Side-chain changes in a minibinder against a YbaB/EbfC family protein

The target is a YbaB/EbfC family nucleoid-associated protein from Saccharopolyspora.

Target sequence: MSSMDEIELVLEEIEQKLTVAKERGQSLVSERITEALDGDLGAIVVNGYGQLVDITLERANLRYTNESALGQQIVQTLQRAEERATAVQQQAQNSWR

Starting binder sequence: MKKKKIKKISYKEVEEAVKFAMSNDEDDDDILIYRIELAIKEGLLQPAKLYLFILKELGPEKGVSEEVIEKLEEEVKKLEEKEKKKKKKK

The two are predicted to dock like this:
Amino acid sequence: MSSMDEIELVLEEIEQKLTVAKERGQSLVSERITEALDGDLGAIVVNGYGQLVDITLERANLRYTNESALGQQIVQTLQRAEERATAVQQQAQNSWR
Amino acid sequence: MKKKKIKKISYKEVEEAVKFAMSNDEDDDDILIYRIELAIKEGLLQPAKLYLFILKELGPEKGVSEEVIEKLEEEVKKLEEKEKKKKKKK
């Protein structure tokens, strides 16, 4: 095999690996992880990277909560969503092997 | 916490956003709007989205205009699309 043929094979392998990495990244961006706030106060959605996609709040149920309690619920829910996103990322990484 | 480096959202920011949005003081809505505008100007997508989503859910009851919210939504969408294009090029 000539050195030109070896270079072509390496470039093709690099291109294929880049394509697979791009597809895995797109899958993580497209992933949706929904975590509910306790007390039916709403929900938070993140993607597979843990990036914020949406927050919804149930205003009828907010009447009996206060800013400190709601803030704690949003923080705790974000933490749970981030933990699930980390698990999704690790599953994608492990399947790579 | 290690997640600050990945998300660019601090939990202090969440608590402050909720405090301002649930306040009966209209000046606190203006502060939240300014923080959204500042985050957009600095290209900080995740803080901008956090503040915007909280403003959208809690601001209208306090009289925050739909036109202001729609303008901010458009600016955040433009920033988000800009960041998606940068990632595809890499």

All structures and shifts in binding described here are a computer model's predictions, not laboratory observations.

The first step is Y11W, in helix 1 of the binder, where the tyrosine rests against target V75. The change is predicted to be tolerated, with no real gain, and the starting design remains the parent sequence. Tryptophan keeps the contact and also reaches target Q72, so there seems to be room for a larger ring but little reward for it.

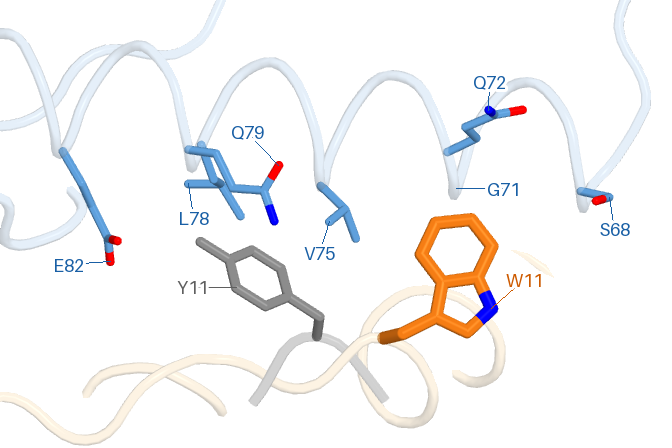
Binder Y11W, with the old side chain in gray, the new one in orange, and target residues including Q72 and V75 in blue. Throughout, dashed lines are the polar contacts of just the one model drawn; a bond that most other predictions lack is treated as absent in the text.

Step two combines M22Q in helix 1 with K49R and E57Y in helix 3. Binder M22 touches target E67, binder K49 hydrogen-bonds to the backbone of target L52, and binder E57 lies against target T56 and L57, bonding to the latter's backbone. By the model, this variant is far less likely to bind, and it is dropped. It has no reliable placement on the target, so contacts cannot tell us which change is responsible.

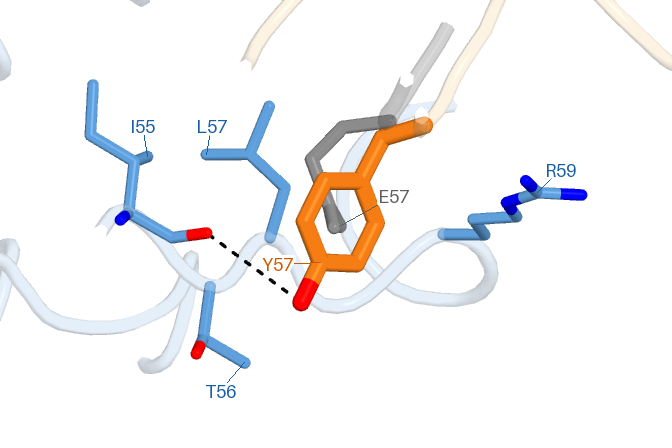
Binder E57Y beside target I55, T56, L57 and R59.

Next comes E15M, at a helix 1 glutamate that makes no consistent contact with the target. This is predicted to be advantageous and enters the parent sequence. The methionine settles against target S68 and G71. A flexible, nonpolar side chain probably suits the shallow surface these small residues leave on the helix, and removing a negative charge near target E67 may also help.

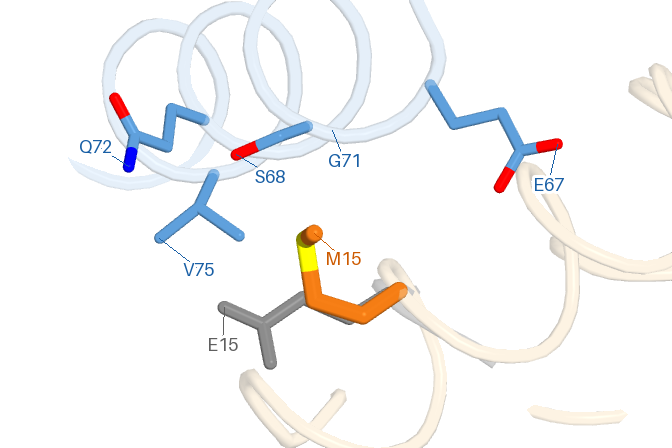
Binder E15M with target E67, S68, G71 and Q72.

Step four makes I9R in the loop before helix 1, where the isoleucine only grazes target L52 and L78. The model finds this severely damaging, so isoleucine stays. No dependable complex emerges, but a charged group would plausibly be costly to place between two leucines, however light the original contact looks.

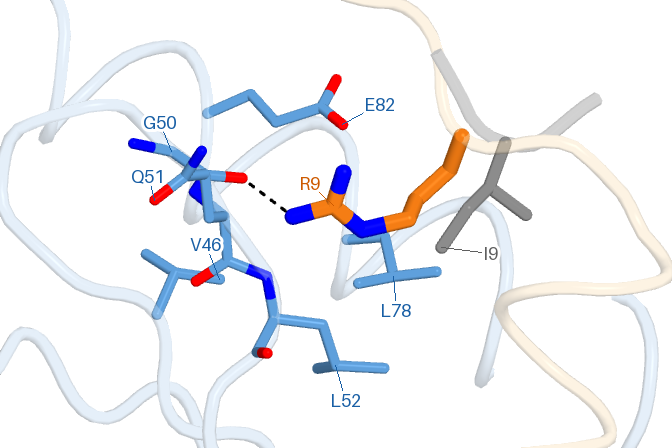
Binder I9R among target Q51, L52, L78 and E82.

In step five, I9L accompanies Y11I and V18S. Binder I9 sits near those same leucines, Y11 meets target V75, and V18, in helix 1, covers target E67, L70 and G71. Predicted binding becomes much less likely, and none of the changes is kept. The model cannot settle on a bound arrangement. Replacing valine with a small polar serine may weaken the helix-to-helix packing, though the other two changes could matter as much.

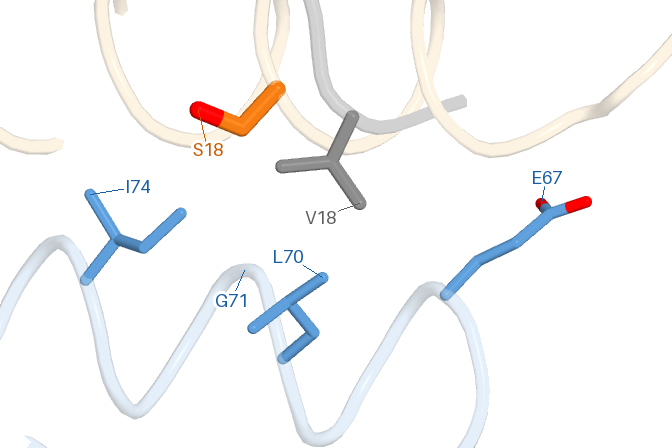
Binder V18S, overlaid on the parent's pose, with target E67, L70, G71 and I74.

Step six, L58K, alters a helix 3 leucine that leans on target L57 and R59. It is predicted to be highly damaging and is discarded. The variant's position is uncertain, but the chemistry suggests a reason: lysine brings a positive charge next to an arginine while depriving the target leucine of a nonpolar partner.

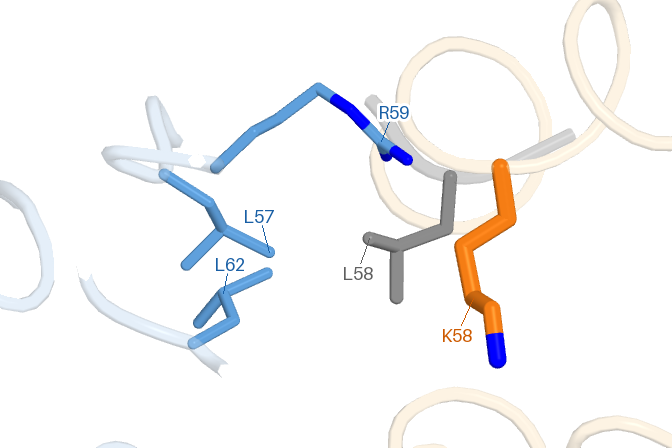
Binder L58K, overlaid on the parent's pose, with target L57, R59 and L62.

Step seven groups K4T, K49R and L50H. Binder K4, in the N-terminal loop, has no lasting target contact. In helix 3, K49 bonds to the backbone of target L52, and L50 brushes target L52 and I55. The model rates the trio far less likely to bind, and the parent sequence stands. With no trustworthy geometry, I can only suspect the polar histidine beside aliphatic side chains, or the arginine shared with step two.

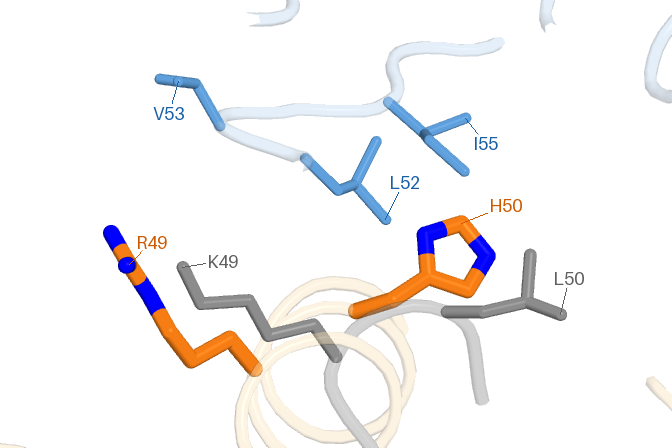
Binder K49R and L50H, overlaid on the parent's pose, with target L52, V53 and I55.

Step eight brings L58F, E75M and K88A. Binder L58 contacts target L57 and R59, while E75 and K88, in the binder's helix 4, have no regular partner on the target. The set is predicted to be advantageous, and all three join the parent sequence. Phenylalanine keeps the leucine's contacts and extends to target L62, whereas the helix 4 positions stay disengaged. Elsewhere, binder K8 gains a hydrogen bond to the backbone of target Y49, binder L50 closes on target I55, and binder M15 shifts from target G71 to E67. Fuller coverage by the ring is the likeliest explanation, although this step does not isolate it.

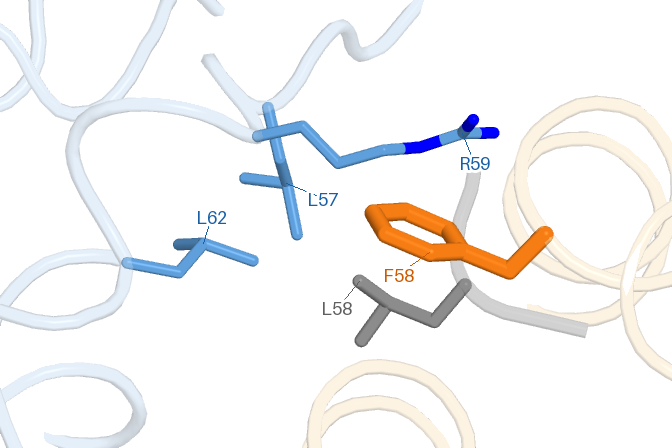
Binder L58F beside target L57, R59 and L62.

Step nine tries E57F with E80Q and K84I. Binder E57 touches target T56, bonds to the backbone of target L57 and makes a main-chain hydrogen bond to target R59; the other two, in helix 4, make no stable contact. The prediction is that these changes are damaging, so they are left behind. The new ring lies against target L57, R59 and L62 and the main-chain bond survives, but the bond to target L57 goes, as does that from binder K8 to target Y49. Added nonpolar contact may not repay those losses.

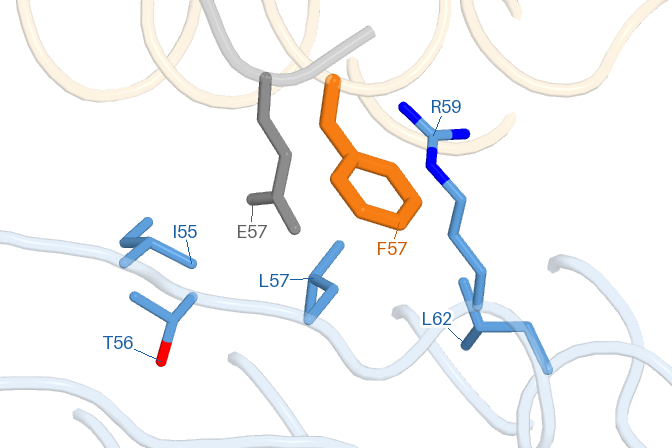
Binder E57F with target T56, L57, R59 and L62.

In step ten, E57F appears with I9F and the reversal F58L. Binder I9 now rests on target L78, E57 has the hydrogen bonds just described, and F58 spans target L57, R59 and L62. Binding is far less likely by the model, and the parent sequence is retained. Binder F9 adds target L52, but positions 57 and 58 are left touching only target L57. Losing the hold around target R59 and L62 probably outweighs anything gained in the loop.

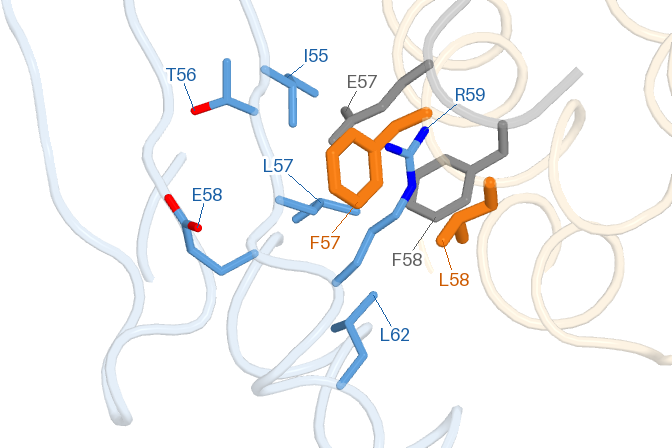
Binder E57F and F58L facing target T56, L57, R59 and L62.

Step eleven introduces M15N, M22H and F53M. Binder M15 meets target E67, M22 nestles among target T65, N66, E67 and L70, and F53, in helix 3, lies along target L52 through I55. Together they are predicted to be very damaging and are not adopted. There is no credible docked structure to inspect, though swapping both methionines for more polar residues could loosen helix 1's fit.

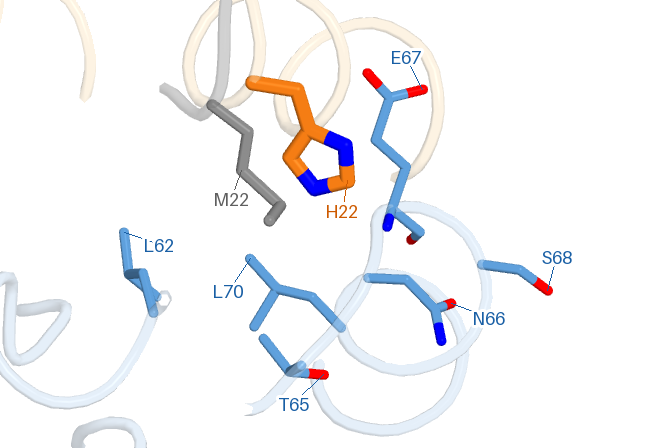
Binder M22H, overlaid on the parent's pose, with target T65, N66, E67 and L70.

Step twelve consists of Y11L, V18Y and K49M. Binder Y11 touches target V75, V18 touches target E67 and L70, and K49 bonds to the backbone of target L52. The model makes this variant much less likely to bind, and it is set aside. Its binding mode is unresolved. Tyrosine may be too large for the valine's space, and methionine cannot donate lysine's side-chain hydrogen bond, but neither idea is tested alone.

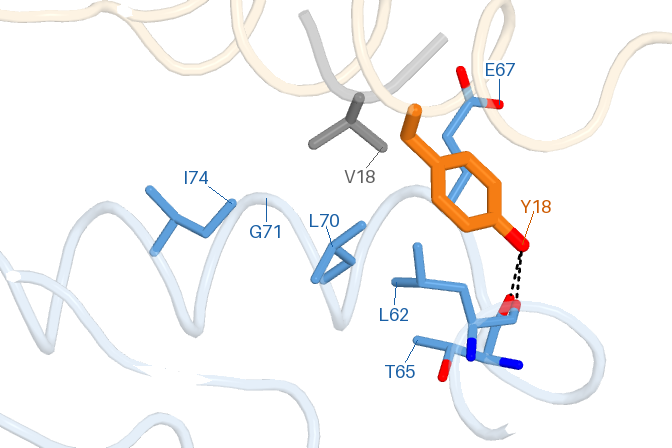
Binder V18Y near target E67, L70, G71 and I74.

Step thirteen is L50K, at the helix 3 leucine that now sits against target I55. The predicted effect is strongly damaging, and leucine is kept. The model offers no firm placement, but I read this as the cost of burying a charge against a hydrophobic part of the target's strand. That would also fit the histidine variant in step seven.

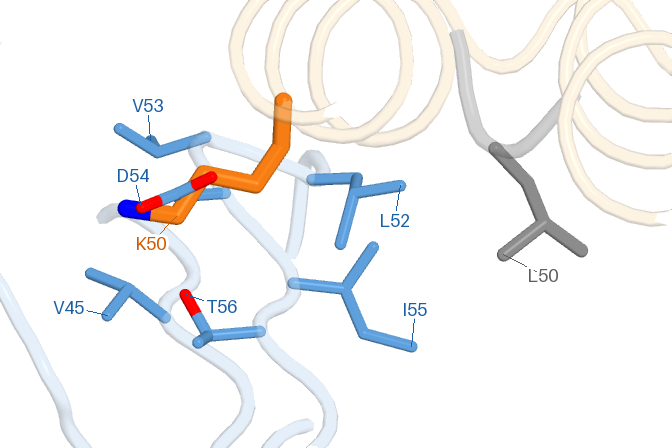
Binder L50K, overlaid on the parent's pose, with target L52, V53 and I55.

Step fourteen makes S10T, F53L and K87L. Binder S10, in the loop, has no persistent contact, F53 runs along target L52 through I55, and K87, in helix 4, just reaches target Q51. The combination is predicted to be advantageous and becomes the parent sequence. Binder T10 stays uninvolved, L53 retains target L52, D54 and I55, and L87 engages target Y49 and Q51. Binder K84 also meets target V29, while binder K8 and K49 lose their hydrogen bonds to the target backbone. New packing by helix 4 may account for the gain, although the smaller residue at 53 could contribute.

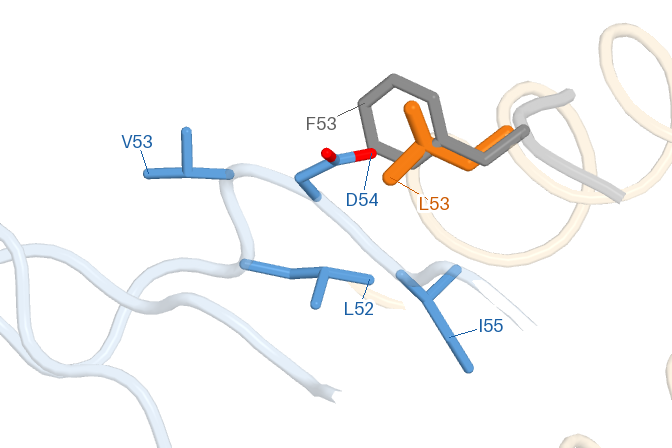
Binder F53L along target L52, V53, D54 and I55.

Step fifteen applies E57F, E80Q and K84I to this new background. Binder E57 still bonds to target L57 and R59, E80 now skims target L52, and K84 touches target V29. By the model, the variant is less likely to bind, and it is not carried forward. Binder I84 keeps target V29 and Q80 lightly meets target Q51, but F57 again gives up the bond to target L57. Binder Q46 gains a bond to the backbone of target G50, yet binder L50, I54 and L87 each lose packing. The glutamate's loss is again my main suspect.

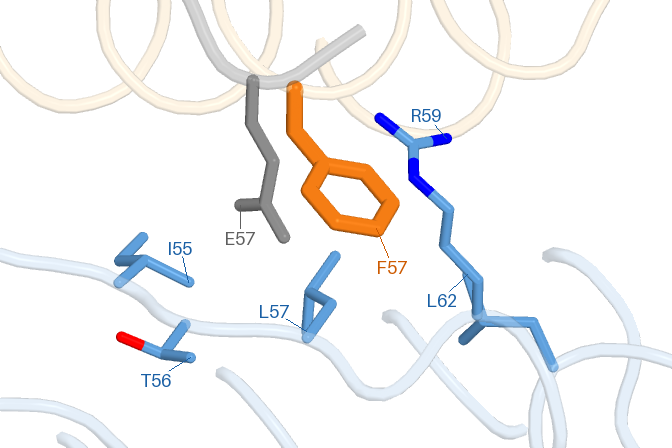
Binder E57F near target I55, T56, L57 and R59.

Step sixteen puts M15H together with A21W and K49F. In the binder's helix 1, M15 rests against target E67 and A21 makes only glancing contact with target L57, while in helix 3, K49 lies on target L52 and V53. These changes are predicted to be severely damaging, and the parent sequence stays as it is. The model cannot place the variant with any certainty, so contacts do not explain the result. Tryptophan may crowd a space suited to alanine, but the loss of the methionine or the lysine could equally be to blame.

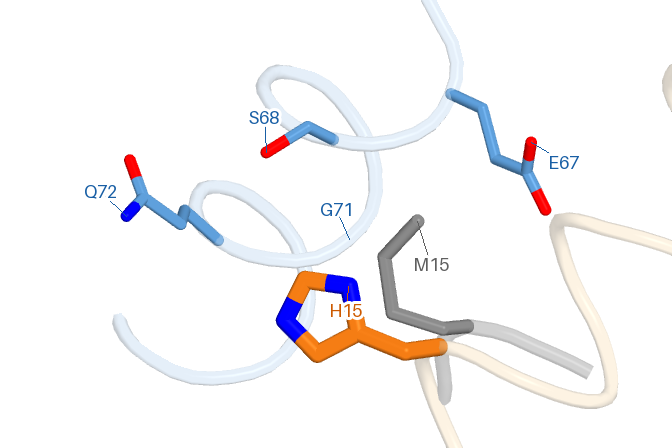
Binder M15H beside target E67, S68, G71 and Q72.

The best design is the one from step fourteen, which carries S10T, E15M, F53L, L58F, E75M, K87L and K88A. It is predicted to be far more likely to bind than the starting design, and the model is confident of its interface.

Final binder sequence: MKKKKIKKITYKEVMEAVKFAMSNDEDDDDILIYRIELAIKEGLLQPAKLYLLILKEFGPEKGVSEEVIEKLEEMVKKLEEKEKKKLAKK

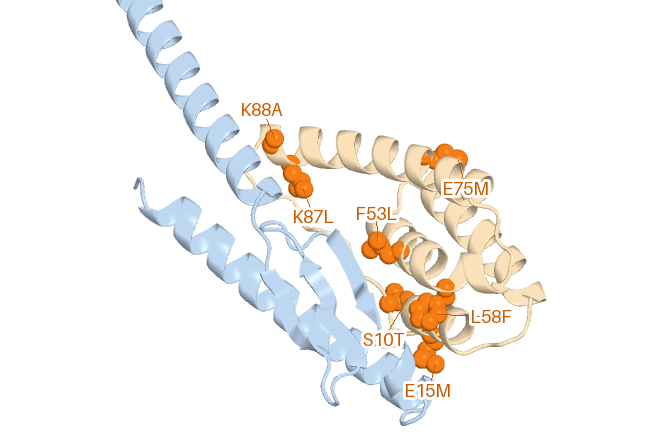
The whole final complex, with the target in pale blue, the binder in pale orange and the side chains that differ from the start as orange spheres.

The predictions favor a binder that covers both a helix and a strand of this target with mostly nonpolar side chains. Binder Y11, V14, M15, V18 and M22 follow the target from T65 to V75, with binder I9 beside target L78. Methionine is preferred to glutamate at position 15, and either tyrosine or tryptophan serves at 11. Binder L50, L53, I54 and F58 cover the target from L52 to L62. At the polar edge, binder E57 hydrogen-bonds to the target backbone and binder E61 forms a salt bridge with target R59, while binder K84 and L87 extend the interface to target V29, Y49 and Q51. Phenylalanine at 58 and leucine at 53 and 87 are favored, though only as members of combined changes.

The clearest thing to avoid, by the model, is a positive charge at binder position 9, 50 or 58. On the weaker evidence of grouped changes, the predictions also favor keeping valine at 18, methionine at 22 and lysine at 49, and glutamate rather than an aromatic ring at 57.